# Tuning an antibody Fv against Bacillus Hfq

The target is Hfq from Bacillus, an RNA chaperone.

Target sequence: MFLKFDAILQYLDHCKMPCKFILQNGKTLSGIIDGRDPYMIYVQTDDKTHCVFKGSIIDLIPAEKLDLKEINSTTSKWEKSKEAKRQHV

The site spans helix residues Tyr11, Cys15 and Glu70; strand residues Lys20, Ser30 to Ile32, Asp34, Gln44 and Pro62; and loop residues Lys16 to Pro18, Thr45, Asp46 and Ala63 to Lys65.

Starting design: VH: QVQLQQSGPRLVRPSQTLSLTCAISGDSISTTPNRWSWIRQSPSRGLEWLGRTYYLSSWKNDYAVSVKSRITVNPDTSRNQFTLQLNSVTPEDTALYYCARNSISNLGLAIWGQGTLVTVSS VL: QSALTQPASVSGSPGQSITISCTGTSSNVGRTNFVSWYQQHPDKAPKVLLYEVSKRASGVSSRFSGSKSGNTASLTISGLQAEDQADYHCSSYIIRRGYVFGGGTKLTVL

Folding the sequences together gives this model.
Amino acid sequence: MFLKFDAILQYLDHCKMPCKFILQNGKTLSGIIDGRDPYMIYVQTDDKTHCVFKGSIIDLIPAEKLDLKEINSTTSKWEKSKEAKRQHV
Amino acid sequence: QVQLQQSGPRLVRPSQTLSLTCAISGDSISTTPNRWSWIRQSPSRGLEWLGRTYYLSSWKNDYAVSVKSRITVNPDTSRNQFTLQLNSVTPEDTALYYCARNSISNLGLAIWGQGTLVTVSS
Amino acid sequence: QSALTQPASVSGSPGQSITISCTGTSSNVGRTNFVSWYQQHPDKAPKVLLYEVSKRASGVSSRFSGSKSGNTASLTISGLQAEDQADYHCSSYIIRRGYVFGGGTKLTVL
């Protein structure tokens, strides 16, 4: 199964799943994804919002075990729904 | 020190709306990333989480499936409080109601209000 | 009919260790790390003891410990004391669904 990293990020953002992020500089963040763009994720911790480049993430540890097949099917349905909405503009 | 102080009527008639208020001191309801919940407790059902409100880019709500059609939890930033509205109550909604707070990183409900016993009866 | 199953009561003598179980399913206990334990004395609000299976809340004695195996979470109280006599509740947080609670366990200290 081929699963894009952005699909995982989209799922974690939608679910507001607590995650631990291990960054290139050795820093760790514990929080939730609250927004994304092509290059960044916005991680809300207890203290502040961090703007994190996707490329600076060495490891991403969700608080729950992920079902990758469920993520793939769920995010595919979301992308089909977005395409349908744009075509009705 | 964060404290939650509850208020509201203790007697509600069947079919009416149960309304409770939770006033917050020592914290701001718009402080990200805190979650503001309502829980109730009865002898027959034990503890039941009802729902929550929280601010994360916008105000959000999560509701327990069992009450989702009847519940509203609203923040009031100007008064630093949040409310529970439970519509169309029956005697089975008689319970001790609590408000509670948790943070983003700690999903344990660490701060609780004092509790309000609400009786639904004619 | 609680989503999580706890024994109705347990008892122990001062100085002993006791364990309270909390059994659910793979979806509400097995797959999640968000299991919490609460102590509730009569006429008081619940007080969080543990979160994330085994992490102690601020100010909670190291006599309280937690674990999880399969679909069962456990609270262990060592060095039992008279003030430990209370009701104990487990809960699980399920992403996108919210909190569910066990039916509670009355601990009696003899």

Binder residues are marked VH or VL and numbered sequentially along each chain. None of these antibodies has been made or assayed, so all structures and binding effects are predictions.

## Round 1: VL Arg31Gly

Problem: What happens when a CDR-L1 arginine becomes glycine?

Solution: Predicted binding is weaker. Glycine removes a positive charge and loosens the backbone, but neither design docks reliably, so no contact explains the loss. The starting design remains the current lead.

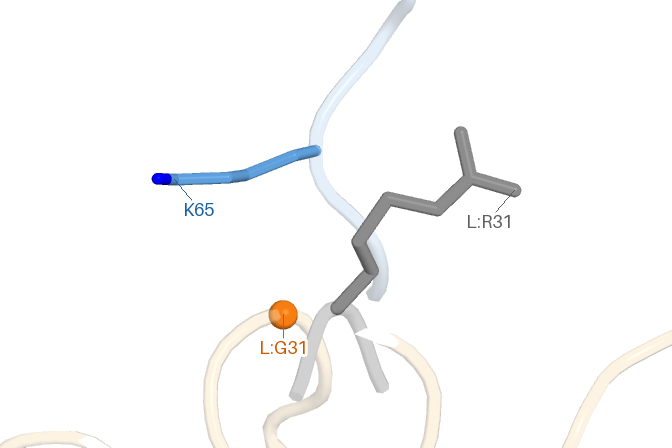
VL Arg31Gly is shown with target Lys65, with the old side chain in gray, the new residue in orange and the target in blue. Here and below, any dashes link polar atoms that lie close in one sampled model; only those that persist from model to model count as bonds in the text.

## Round 2: VH Leu56Trp

Problem: How does a large aromatic ring compare with leucine in CDR-H2?

Solution: The variant is predicted to bind worse and is dropped. Tryptophan may be too bulky here, although both poses are too uncertain to tell.

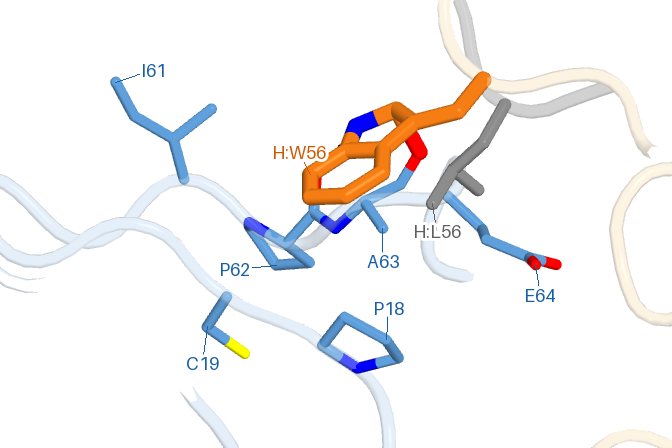
VH Leu56Trp is shown with target Pro18, Cys19 and Ile61 to Glu64, with the old binder laid onto the new pose.

## Round 3: VH Leu56Ser + VH Lys60Glu

Problem: What follows from pairing a small polar residue with a charge reversal in CDR-H2?

Solution: Predicted affinity decreases, and neither substitution is kept. There is no dependable pose to inspect, and either change could be responsible.

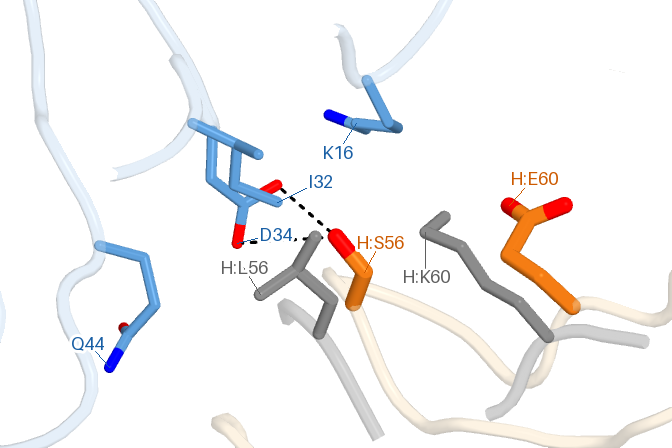
VH Leu56Ser + VH Lys60Glu appears with target Lys16, Ile32, Asp34 and Gln44.

## Round 4: VL Asn33Arg

Problem: What does an extra positive charge do in CDR-L1?

Solution: The substitution is predicted to be roughly neutral, so the current lead stands. Arginine is much longer than asparagine, but the Fv's placement is unresolved with either.

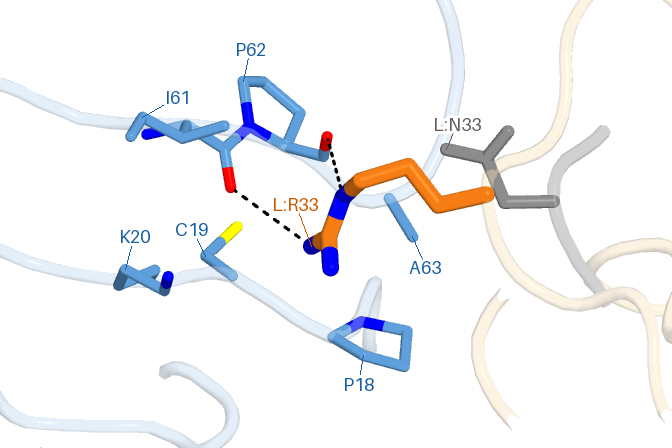
VL Asn33Arg is shown with target Pro18 to Lys20 and Ile61 to Ala63.

## Round 5: VH Leu56Lys

Problem: How does lysine fare in place of the CDR-H2 leucine?

Solution: It is predicted to weaken binding and is set aside. Again the poses are unreliable. Since aromatic and charged replacements both lose, as does the pair containing serine, a medium aliphatic side chain may suit this position.

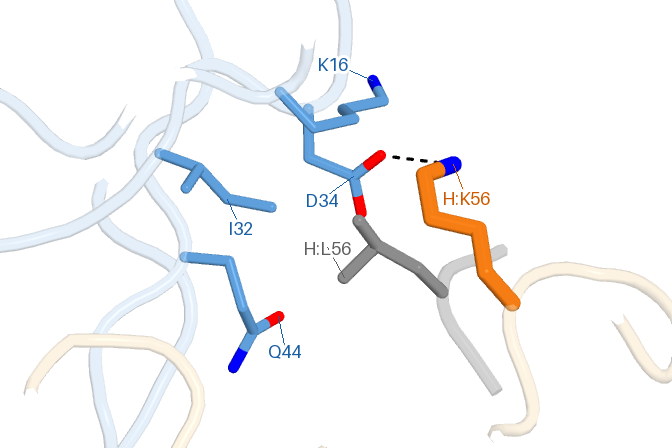
VH Leu56Lys appears with target Lys16, Ile32, Asp34 and Gln44.

## Round 6: VL Arg96Ile

Problem: What if a CDR-L3 arginine gives way to a branched hydrophobic residue?

Solution: The change is predicted to be deleterious, and arginine stays. Without a trustworthy pose, the effects of charge and shape cannot be separated.

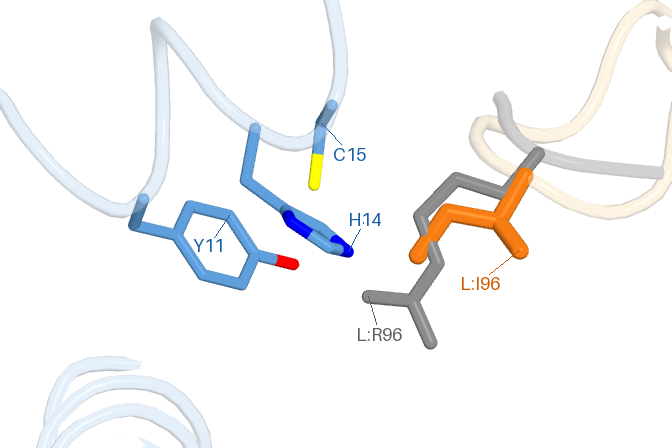
VL Arg96Ile is shown with target Tyr11, His14 and Cys15.

## Round 7: VL Phe34Tyr

Problem: What comes of adding a hydroxyl to a CDR-L1 aromatic ring?

Solution: Predicted binding is stronger, and this variant becomes the current lead. The Fv now adopts a well-defined pose, with VL Tyr34 resting against target Pro18 and Ala63. Such small nonpolar residues are good partners for an aromatic ring. Phenylalanine has that ring too, however, and no hydrogen bond from the hydroxyl to the target appears, so the contacts do not fully explain the gain.

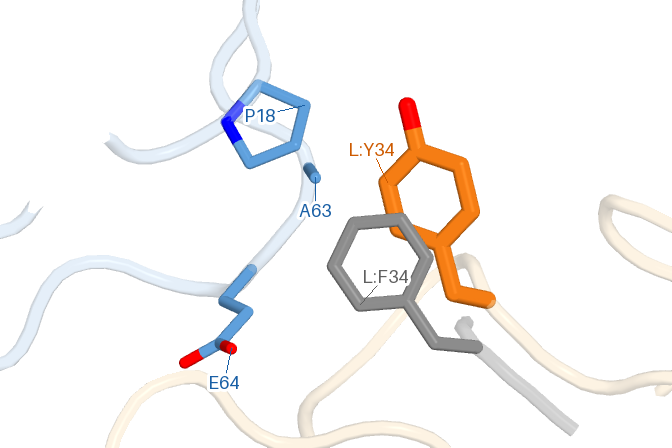
VL Phe34Tyr appears with target Pro18, Ala63 and Glu64.

## Round 8: VH Ser105Tyr

Problem: How does CDR-H3 respond when a serine grows into tyrosine?

Solution: Predicted affinity decreases sharply. In the current lead, VH Ser105 hydrogen-bonds to target Asp46 through both backbone and side chain. With tyrosine, the pose is no longer reliable. Both residues carry a hydroxyl, but serine holds it close to the backbone, which is probably the reach this contact needs. Serine stays.

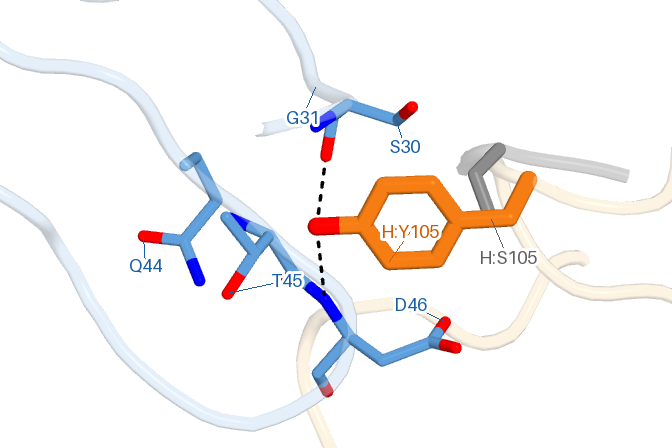
VH Ser105Tyr is shown with target Ser30, Gly31 and Gln44 to Asp46.

## Round 9: VH Leu107His

Problem: What is the effect of trading a CDR-H3 leucine for a polar ring?

Solution: The variant is predicted to bind worse and is not kept. VH Leu107 only grazes target Pro18, and histidine makes no lasting target contact. VH Pro33 gains packing against target Gln44, which evidently does not compensate. So faint a lost contact explains little; leucine may also support the loop's shape.

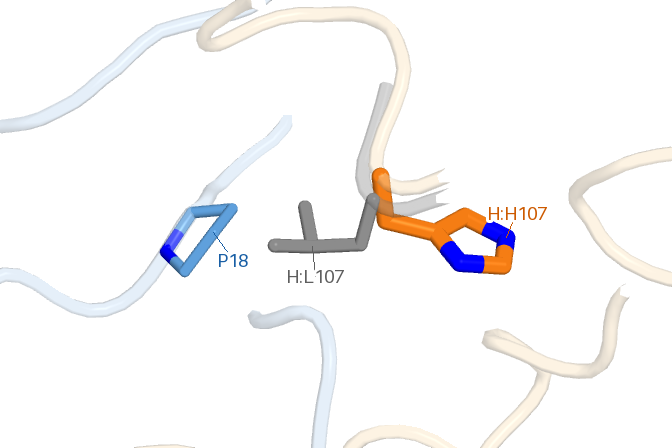
VH Leu107His appears with target Pro18.

## Round 10: VL Arg31Trp

Problem: How does tryptophan compare with arginine in CDR-L1?

Solution: Predicted binding is weaker, leaving the current lead in place. VL Arg31 forms a salt bridge with target Glu64, and its backbone hydrogen-bonds to that of target Lys65. The tryptophan variant cannot be placed with confidence. Losing the charge pair is a likely cause, consistent with the glycine result in round 1.

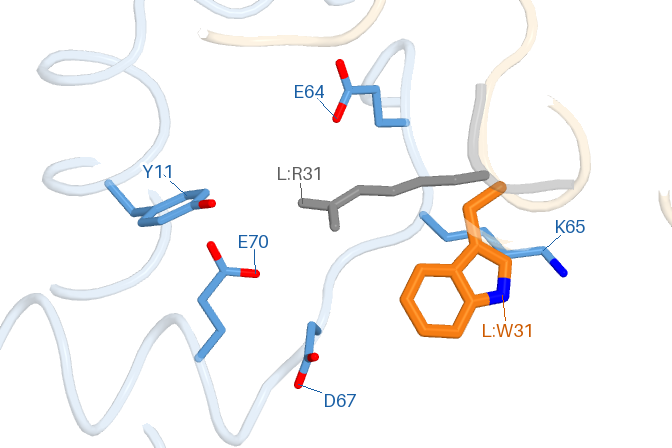
VL Arg31Trp, laid onto the earlier design's pose, is shown with target Tyr11, Glu64, Lys65, Asp67 and Glu70.

## Round 11: VL Arg31Gly + VL Lys55Gly

Problem: What if basic residues in CDR-L1 and CDR-L2 both become glycine?

Solution: The pair is predicted to be strongly deleterious and is discarded. The pose becomes uncertain. One substitution removes the side chain that pairs with target Glu64, while the other removes a positive charge near target Lys20, which in principle could ease repulsion. Any such relief is outweighed, and the effect of VL Lys55Gly alone is unknown.

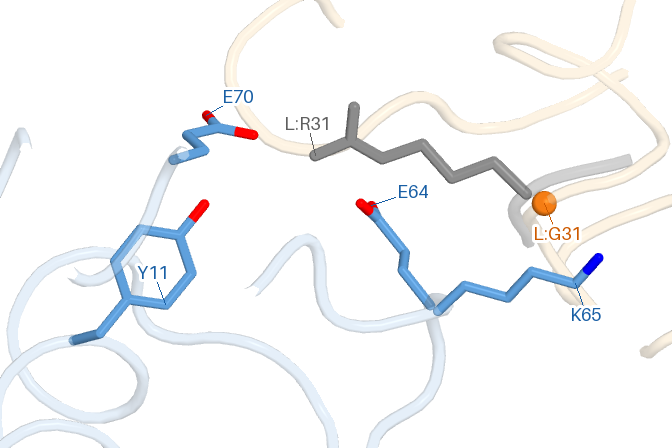
VL Arg31Gly, laid onto the earlier design's pose, appears with target Tyr11, Glu64, Lys65 and Glu70.

## Round 12: VH Ser103Asn

Problem: What does a somewhat larger polar side chain do in CDR-H3?

Solution: Predicted affinity is essentially unchanged, so serine is retained. VH Ser103 brushes target Asp46, whereas asparagine packs against it. Fuller contact need not pay, perhaps because burying polar groups costs them their bonds with water.

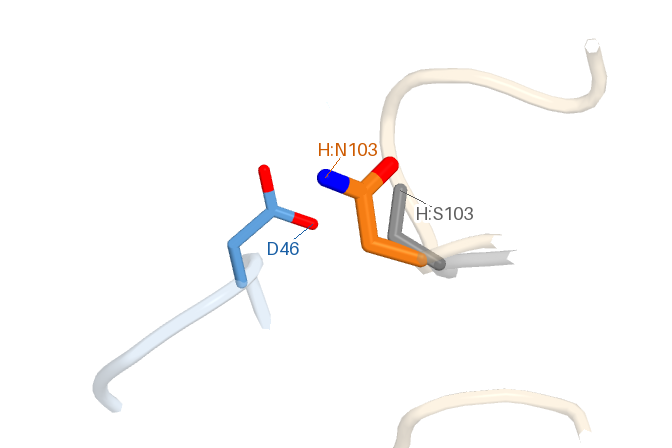
VH Ser103Asn is shown with target Asp46.

## Round 13: VL Ile94Thr

Problem: How does threonine fare in place of a CDR-L3 isoleucine?

Solution: It is predicted to strengthen binding and joins VL Tyr34 in the current lead. Both side chains lie against target Glu64, while neighboring VL Ile95 loses its packing on that residue. Threonine keeps the branched shape but is smaller and more polar, which plausibly suits a charged neighbor.

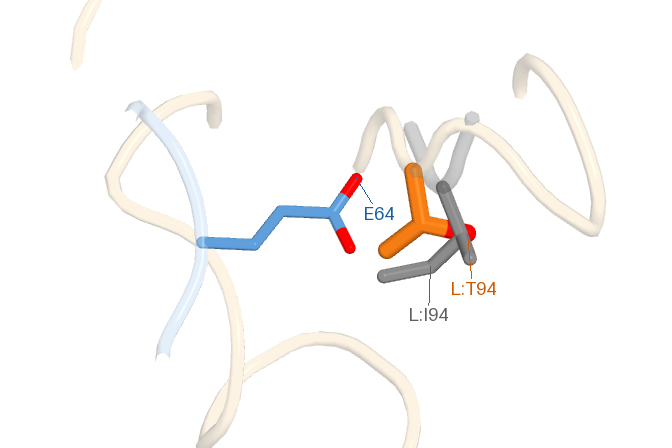
VL Ile94Thr appears with target Glu64.

## Round 14: VL Arg31Tyr

Problem: What happens when tyrosine replaces the CDR-L1 arginine?

Solution: The variant is predicted to bind far worse, so arginine stays. Tyrosine lies against target Glu64 and Lys65 and hydrogen-bonds to the latter's backbone, but the salt bridge is gone. Packing against target Glu64 also shifts from VL Thr94 to VL Ile95. Glycine, tryptophan and tyrosine all lose here, suggesting that the positive charge matters more than surface covered.

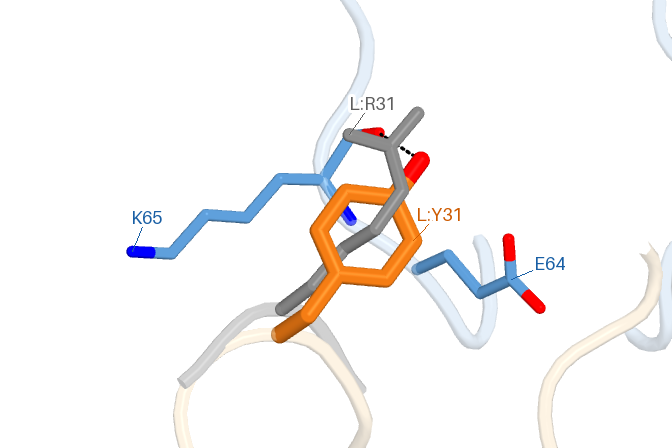
VL Arg31Tyr is shown with target Glu64 and Lys65.

## Round 15: VH Pro33Ser + VL Ile95Val

Problem: What results from replacing a CDR-H1 proline with serine while trimming a CDR-L3 isoleucine to valine?

Solution: Predicted affinity increases, and both substitutions enter the current lead. VH Ser33 sits against target Asp46, as proline does, and adjacent VH Thr32 gains a hydrogen bond to target Gln44. VL Val95 preserves the packing on target Met17 and the backbone hydrogen bond to target Glu64, and adds contact with target Cys15. A freer CDR-H1 or a snugger hydrophobic fit could be responsible, but neither substitution is tried alone.

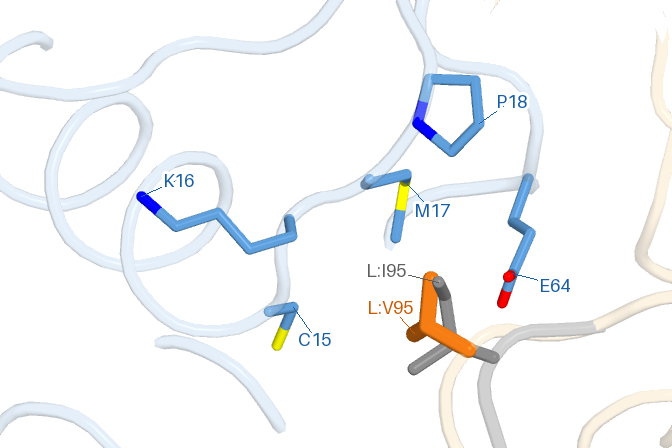
VL Ile95Val appears with target Cys15 to Pro18 and Glu64.

## VH Pro33Ser + VL Phe34Tyr + VL Ile94Thr + VL Ile95Val

The best design of the series carries these four substitutions. It has a confidently modelled interface and is predicted to bind far better than the starting design.

Final design: VH: QVQLQQSGPRLVRPSQTLSLTCAISGDSISTTSNRWSWIRQSPSRGLEWLGRTYYLSSWKNDYAVSVKSRITVNPDTSRNQFTLQLNSVTPEDTALYYCARNSISNLGLAIWGQGTLVTVSS VL: QSALTQPASVSGSPGQSITISCTGTSSNVGRTNYVSWYQQHPDKAPKVLLYEVSKRASGVSSRFSGSKSGNTASLTISGLQAEDQADYHCSSYTVRRGYVFGGGTKLTVL

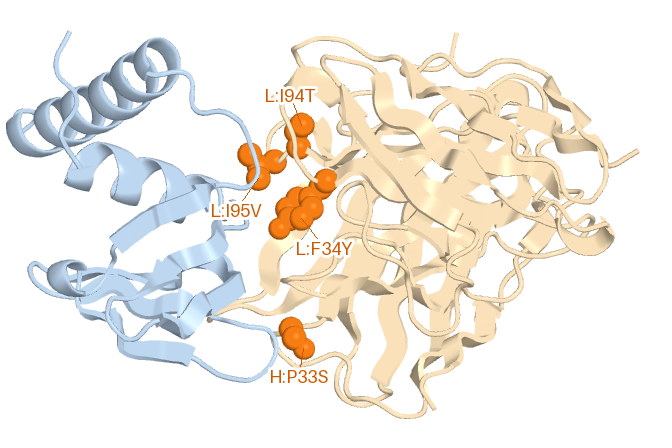
The whole final complex is shown with the target in pale blue, the binder in pale orange and side chains that differ from the start as orange spheres.

## What this target wants from a binder

Around target Glu64, the predictions favor arginine at VL 31, which forms salt bridges with target Glu64 and Glu70 in the final model, and a compact polar threonine at VL 94. Backbone hydrogen bonds from VL Gly30, Arg31, Asn33 and Val95 hold target Ala63 to Lys65. Nearby, VL Glu52 pairs with target Lys20.

On the nonpolar patches, they favor tyrosine at VL 34 over target Pro18 and Ala63, and moderately sized aliphatic residues elsewhere: VL Val95 against target Cys15 and Met17, and VH Leu56 and Ile104 against target Ile32 and Gln44.

For the remaining polar contacts, they favor small hydroxyl-bearing residues. VH Ser33, Ser103 and Ser105 gather around target Asp46, while VH Thr32 and Ser57 hydrogen-bond to target Gln44 and Asp34, respectively. Several of these roles rest on the modelled structure alone.

The predictions argue against glycine or aromatics at VL 31, a bulky ring at VH 105, tryptophan or lysine at VH 56, histidine at VH 107 and isoleucine at VL 96. Overall, they favor preserving the charge pairing with target Glu64 and the short hydrogen-bonding side chains at target Asp46 over adding bulk.